# Side-chain changes in a minibinder for DNA polymerase subunit beta

A surface that mixes grease with charge poses an awkward chemical problem. A binder has to cover the hydrophobic side chains while finding partners for any charged or backbone groups that it takes away from water. This site on a bacterial DNA polymerase subunit beta presented such a mixture, with leucines, isoleucines and alanines lying among arginines and aspartates across helices, loops and a strand.

The target sequence, possibly one domain of the protein: MEQIQEFCQRWQVTEFALFGSVLRDDFRTDSDIDILITFSPTAKRGLTETLQMRDELQAIFNRPVDLIVKAAIERSENWLRRKNILESAQVIYAA

The starting minibinder, 94 residues long: MSYNTLYNYFLRRSSRLLKRATGERRQEHLDRLEPVTQRFLALAAFEGAAFAAAEGDGEAEARVQRRVDRRLARLRRIAGRVLDQVEAEVEAEH

Predicted complex (target, then binder):
């Protein structure tokens, strides 16, 4: 969690949450970590930055990571997917 | 295929290709992939704005969803084409 706080401060992440199988009993040793992430409006998010973020998170969690941008989910009117993700997500960092 | 599934597929494949690329050519490949990343970011912004504008109108929401789906399908084709082009060039380097 100190590693997550440092990561979020450095990458201008304002909210960091886990969802999906990592929160359930069917989580396997080869399961990806699903991360729901919110960025500051001023954060740089190019390909280089995004790949570096993934590499850092994979080192922290010691497994593959899927990054999901919360803004794309929250603003979508695909209410079923939005509802399922947002209701199940566990926030572990909020600025 | 959802936006996030496609985007993470693109990121994973890009990472593998860039790690295999020779140092001399890696920046060229990155420069070719970066516009695709920007298209993903733009689609996310479009999706949010369009649904906000359609709030409370089920028919408008359905129309926005169809437009988003079409844009996502186009982006899938573009991302696939660019990734395949980069892969062919990386393979030729070896």
């Amino acid at each position: 969690m100190e590693q997550i706080q440092e990561f979020c401060q450095r990458w201008q992440v304002t909210e960091f949450a886990l969802f999906g199988s990592v929160l359930r009993d069917d989580f396997r040793t080869d399961s990806d970590i699903d991360i729901l992430i919110t960025f500051s409006p001023t954060a740089k998010r190019g390909l280089t930055e995004t790949l570096q973020m993934r590499d850092e998170l994979q080192a922290i969690f010691n497994r593959p990571v899927d990054l999901i941008v919360k803004a794309a989910i929250e603003r979508s009117e695909n209410w079923l997917r939005r509802k399922n993700i947002l209701e199940s997500a566990q926030v572990i960092y909020a600025a | 295929m959802s936006y996030n599934t496609l985007y993470n597929y693109f990121l994973r494949r890009s990472s593998r290709l860039l790690k295999r690329a020779t140092g001399e050519r890696r920046q060229e490949h990155l420069d070719r992939l970066e516009p695709v990343t920007q298209r993903f970011l733009a689609l996310a912004a479009f999706e949010g704005a369009a649904f906000a504008a359609a709030e409370g109108d089920g028919e408008a929401e359905a129309r926005v969803q169809r437009r988003v789906d079409r844009r996502l399908a186009r982006l899938r084709r573009i991302a696939g084409r660019v990734l395949d082009q980069v892969e062919a060039e990386v393979e030729a380097e070896h």

All structures and effects on binding described here were computed, not measured. Each mutant was compared with the baseline, meaning the best design up to that point, and every mutation was in the binder.

1. E47R, in helix 2, was predicted to strengthen binding. The binder's Glu47 had only grazed the target's Ala72 and Arg75, whereas arginine lay against Ala72 and hydrogen-bonded to the backbone of Ala71 and Ala72. The binder's Glu61 also gained a salt bridge to target Arg75. Arginine's reach and hydrogen-bond donors probably suited the backbone carbonyls here, and this mutant became the baseline.

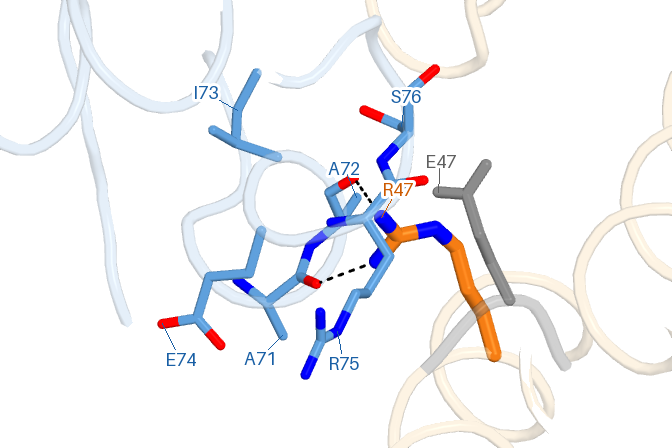
E47R beside target Ala71, Ala72 and Arg75, with the old side chain gray, the new one orange and target residues blue. Here and below, any dashes link polar atoms that lie close in one sampled model; the description keeps to bonds found in a majority of the models.

2. E34S, in helix 2, was predicted to weaken binding sharply. The binder's Glu34 had rested on target Gly46 and Leu47, hydrogen-bonding to the backbone of Leu47. The mutant could not be placed reliably on the target, but serine was plausibly too short to make that bond.

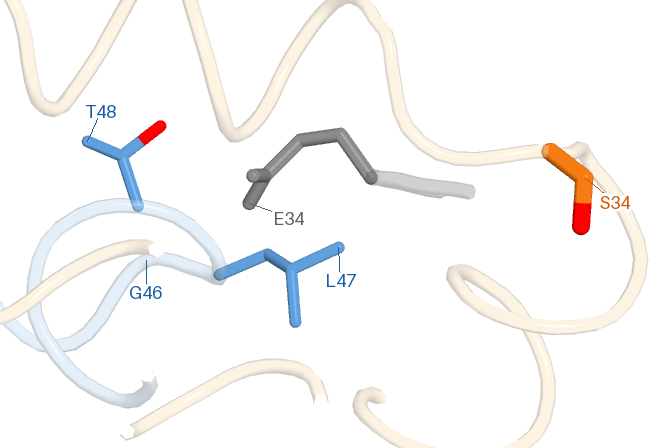
E34S, overlaid on the baseline's pose, near target Gly46, Leu47 and Thr48.

3. E61D, in helix 3, left predicted binding essentially unchanged. The shorter aspartate kept the salt bridge to target Arg75, suggesting that either acid could reach it. The baseline retained glutamate.

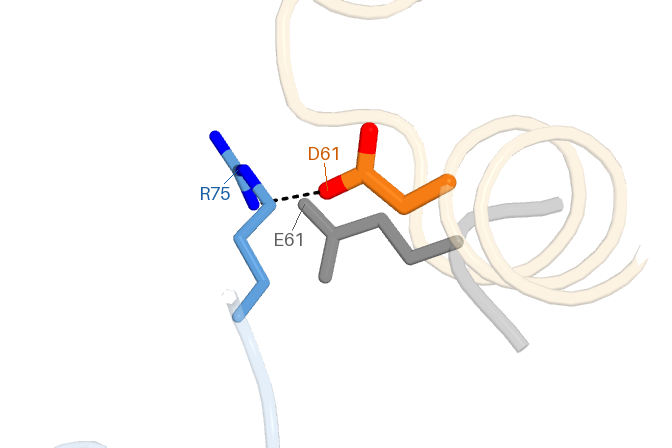
E61D with target Arg75.

4. S15G, in helix 1, was predicted to weaken binding. Serine had brushed the target's Leu51, Arg54 and Asp55, while glycine brushed only Leu51. Such faint contacts explained little, and glycine's tendency to loosen helices may have contributed.

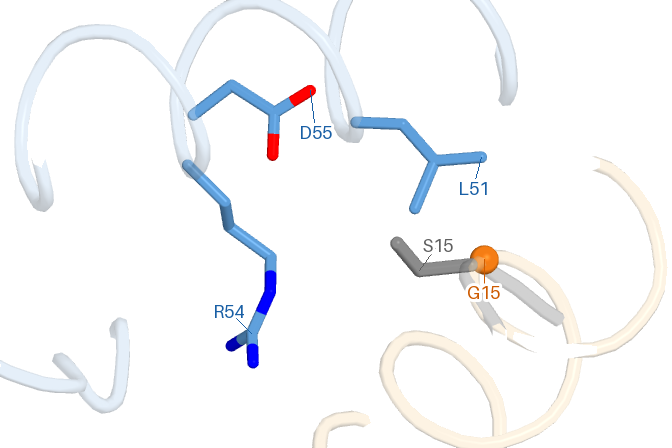
S15G facing target Leu51, Arg54 and Asp55.

5. With L33Y, in helix 2, predicted binding weakened greatly. The binder's Leu33 had made hydrophobic contact with target Leu47. No dependable model of the mutant complex emerged, though a rigid ring with a polar tip may have fitted poorly there.

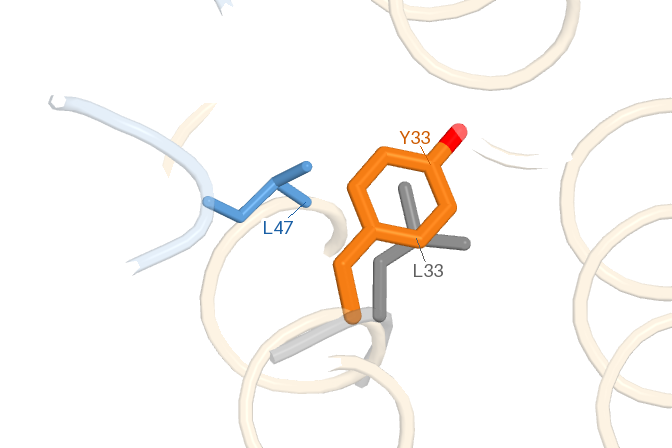
L33Y, superimposed on the baseline's pose, beside target Leu47.

6. N4M, in helix 1, was predicted to weaken binding severely. The binder's Asn4 had sat against target Ile68 and hydrogen-bonded to the backbone of Val69. Methionine lacks the amide that made this bond, a possible cause, although the mutant's placement was uncertain.

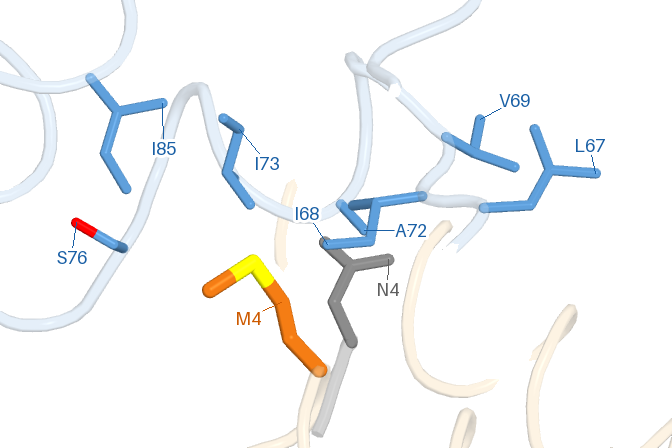
N4M near target Leu67, Ile68 and Val69.

7. L11Y, in helix 1, weakened predicted binding by a wide margin. The binder's Leu11 had nestled against Thr50, Leu51 and Arg54 on a target helix. Tyrosine may have been too bulky between the two helices, but there was no trustworthy pose to check.

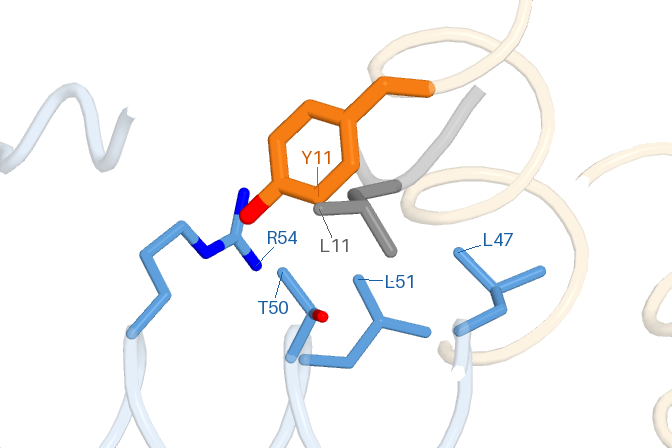
L11Y with target Leu47, Thr50, Leu51 and Arg54.

8. K19I, in helix 1, was predicted to weaken binding greatly. The binder's Lys19 had formed a salt bridge with target Asp55, and isoleucine made no lasting contact in its place. Losing the charge pair was the likely cost.

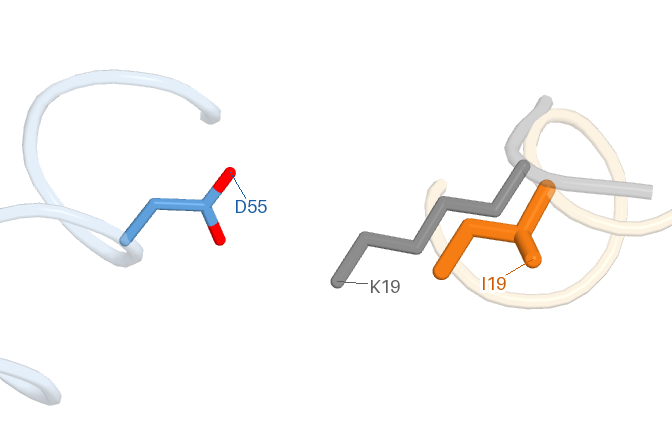
K19I opposite target Asp55.

9. Together, F10H and L11I in helix 1 and E34K in helix 2 were predicted to weaken binding sharply. The binder's Phe10 had only skimmed target Leu47, while its Leu11 and Glu34 had made firmer contacts. Lysine cannot accept a hydrogen bond as glutamate does, and isoleucine branches differently from leucine. With simultaneous changes and no reliable pose, however, none could be singled out.

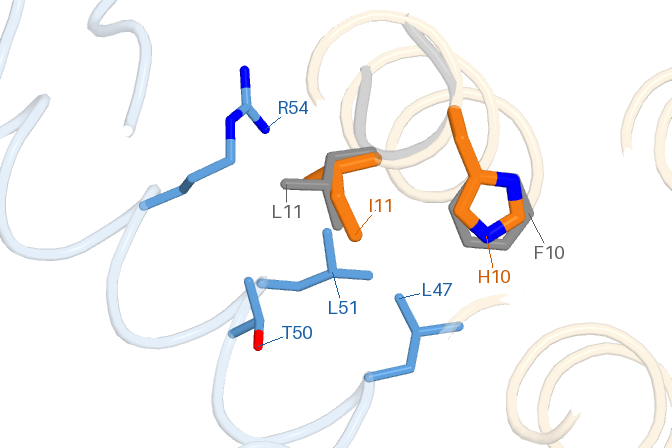
L11I and F10H, overlaid on the baseline's pose, near target Leu47, Thr50, Leu51 and Arg54.

10. Y7W in helix 1, with L30H and R47E in helix 2, was predicted to strengthen binding. The binder's Trp7 pressed against target Thr50, which tyrosine had hardly reached. Its His30 kept leucine's contact with target Leu47 and added a hydrogen bond to Thr48. The restored Glu47 touched target Ala71 and Ala72 but gave up arginine's backbone bonds. Elsewhere in the binder, Ser15 settled on target Leu51 and Gln38 bonded to the backbone of target Arg45, while Glu34 lost its packing against target Leu47 and Glu61 its salt bridge. The larger ring and new hydrogen bonds may have outweighed the losses, but no mutation could take individual credit. All three entered the baseline.

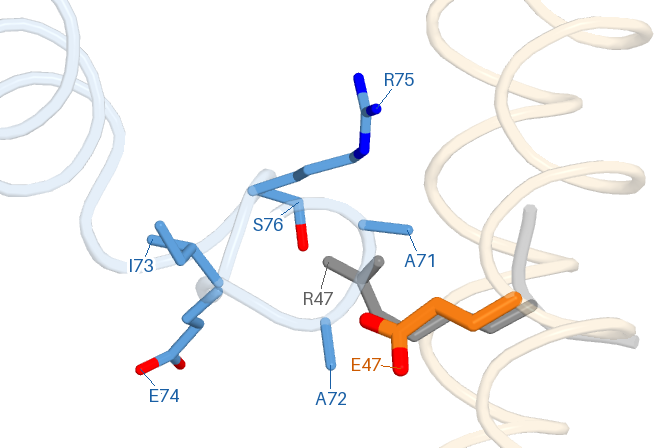
R47E beside target Ala71, Ala72 and Arg75.

11. For S15F, in helix 1, the prediction was much weaker binding. The binder's Ser15 had been lying against target Leu51, perhaps leaving no room for a phenyl ring, though the mutant's pose was unresolved. Alongside the glycine result, this suggested a preference for a small side chain over a large one or none.

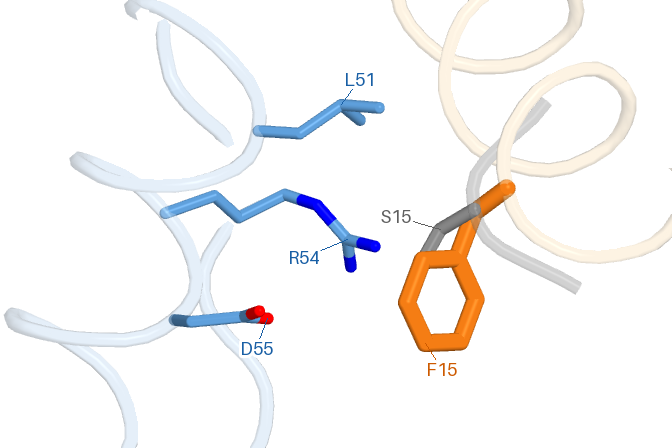
S15F facing target Leu51, Arg54 and Asp55.

12. N4H was predicted to weaken binding greatly. Histidine touched target Ile68 and Ile73 and hydrogen-bonded to Arg81, but asparagine's bond to the Val69 backbone disappeared. The binder's Tyr3 also left target Val69, and its Glu47 left Ala71 and Ala72. The new contacts apparently did not repay these losses.

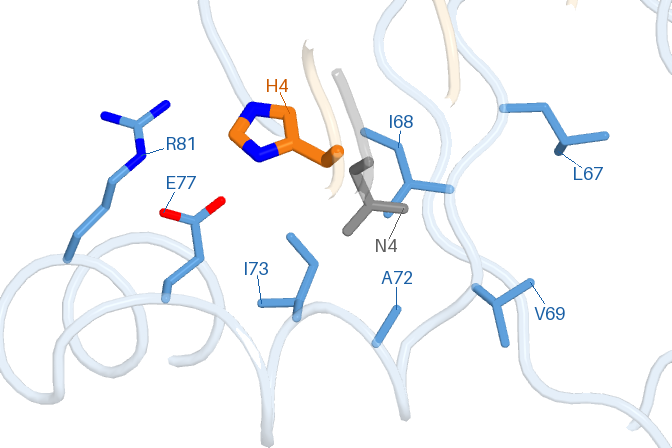
N4H among target Ile68, Val69, Ile73 and Arg81.

13. Combining N4E, L41F and Q65L, one in each helix, weakened predicted binding severely. Besides replacing the binder's Asn4, this changed Leu41, which had leaned on target Arg45, and Gln65, which had touched and hydrogen-bonded to target Ser76. Leucine's side chain cannot make that bond, but the complex was too uncertain to interpret and the effects could not be separated.

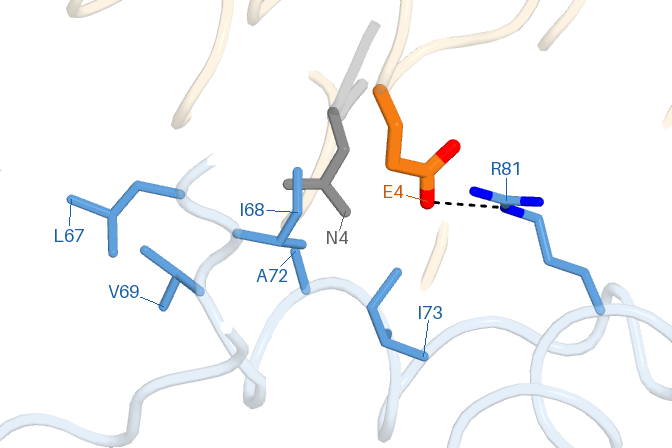
N4E near target Leu67, Ile68 and Val69.

14. N4Y was predicted to weaken binding sharply. Tyrosine contacted target Phe19, Ile68 and Ile73, hydrogen-bonded to Asp34 and, through its own backbone, bonded to Glu77. The binder's His30 and Ala44 gained contacts with target Thr48 and Ala72, respectively. Yet the bond to target Val69 vanished, as did the one from binder Asn8 to the backbone of target Leu67, and the binder's Tyr3 and Ser15 lost their packing. Those backbone bonds may have mattered more than anything the ring added.

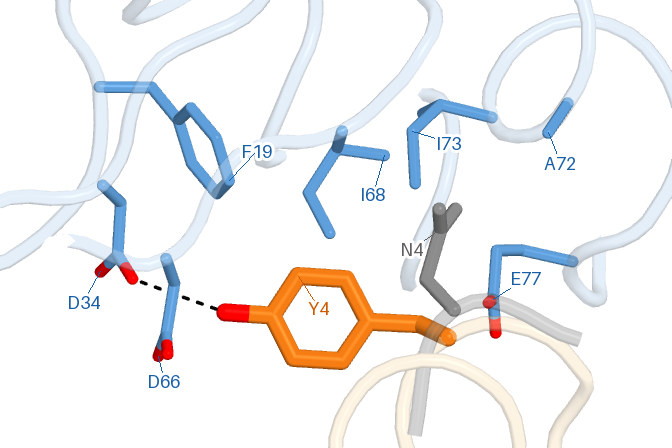
N4Y among target Phe19, Asp34, Ile68, Ile73 and Glu77.

15. With N4F, predicted binding weakened greatly. Phenylalanine stayed against target Ile68, and binder Ala44 reached target Ala72, but the backbone bonds to target Val69 and Leu67 were again missing. The binder's Tyr3 and Glu47 lost contact with Val69 and Ala71, respectively. Hydrophobic contact seemed a poor substitute for a compact amide.

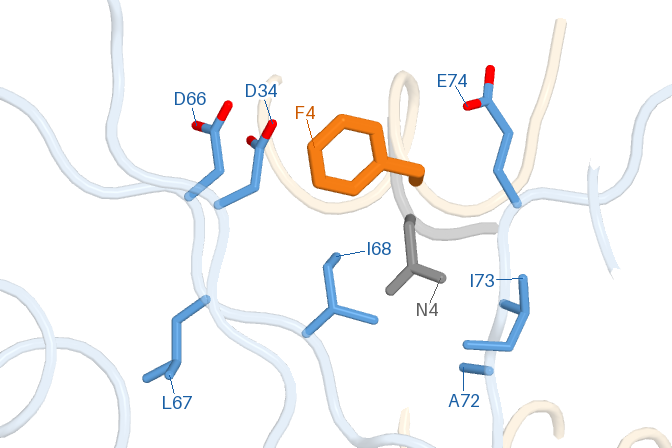
N4F near target Leu67, Ile68 and Ala72.

16. H30L, E34D and F51L, all in helix 2, were together predicted to weaken binding severely. The binder's Leu30 kept contact with target Leu47 but lost the bond to Thr48. Its Asp34 still bonded to the Leu47 backbone but left Gly46, and its Leu51 only grazed target Arg75, where phenylalanine had rested. Binder Trp7 and Ala44 gained contacts, while Tyr3, Asn4 and Glu47 lost some, including the bond to target Val69. The cost could not be assigned to one mutation.

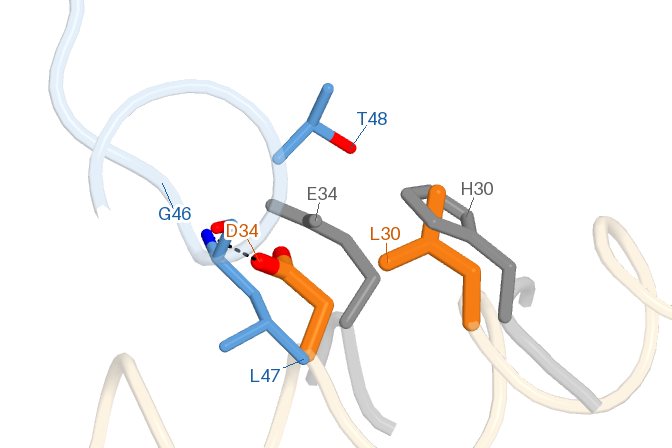
E34D and H30L beside target Gly46, Leu47 and Thr48.

17. T37I, in helix 2, was predicted to weaken binding greatly. Isoleucine kept threonine's contacts with target Gly46 and Leu47 and added Thr50. The binder's Trp7 gained a bond to the backbone of target Leu67 and contact with Val69, while its Glu47 left Ala71 and Ala72. These contacts did not clearly explain so large a loss.

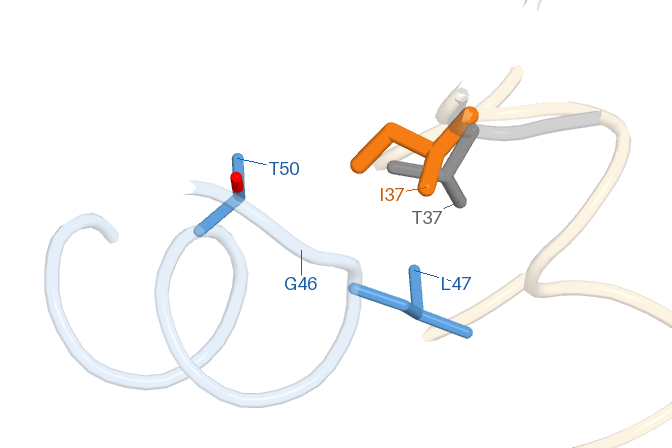
T37I with target Gly46, Leu47 and Thr50.

18. G48E, in helix 2, was predicted to strengthen binding. Glycine had scarcely reached target Ala71, whereas glutamate lay against it. The neighboring binder residue, Glu47, traded its own Ala71 contact for a salt bridge with target Arg75, although binder Gln38 lost its bond to target Arg45. Fuller packing, the charge pair and a steadier helix may all have helped. The mutation was kept.

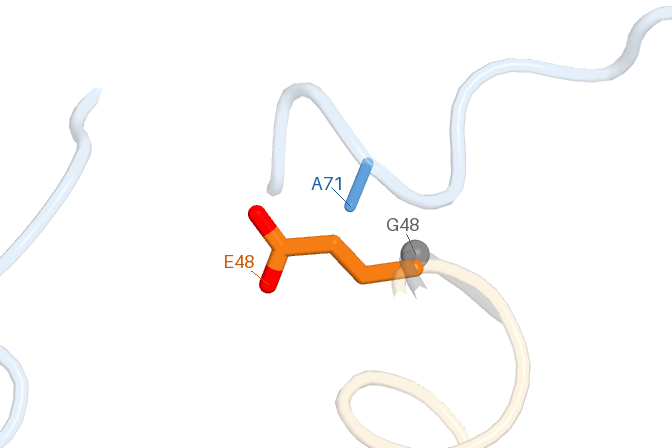
G48E beside target Ala71.

The best design of the series carried Y7W, L30H and G48E, with position 47 back at its original glutamate. It was predicted to bind far more strongly than the start, and its interface was modelled with confidence.

Its sequence: MSYNTLWNYFLRRSSRLLKRATGERRQEHHDRLEPVTQRFLALAAFEEAAFAAAEGDGEAEARVQRRVDRRLARLRRIAGRVLDQVEAEVEAEH

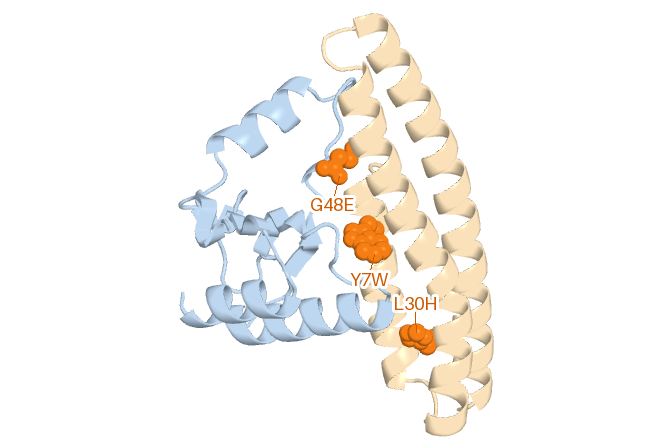
The whole final complex, with the target pale blue, the binder pale orange and side chains that differ from the start as orange spheres.

On binder helix 1, the predictions favored small amides that hydrogen-bond to the target's backbone, Asn4 to Val69 and Asn8 to Leu67. Every replacement tried for Asn4 fared far worse, even those that added contacts. The binder's Trp7, Leu11 and small Ser15 covered target Thr50 and Leu51, and its Tyr3 lay on Val69 and Ala72. Positive charges at binder Arg12 and Lys19 met target Asp66 and Asp55, though only Lys19 was tested.

On helix 2, the favored design surrounded the target's Gly46 and Leu47 with polar His30, aliphatic Leu33, compact Thr37 and a hydrogen-bond acceptor at Glu34, while Leu41 leaned on target Arg45. The binder's Glu47, Glu48 and Phe51 supplied packing and negative charge around target Ala71, Ala72 and Arg75, although arginine at 47 had beaten glutamate when tested alone. The predictions argued against aromatic rings at binder positions 4, 11, 15 and 33, glycine at 15, serine at 34, and isoleucine at 19 or 37.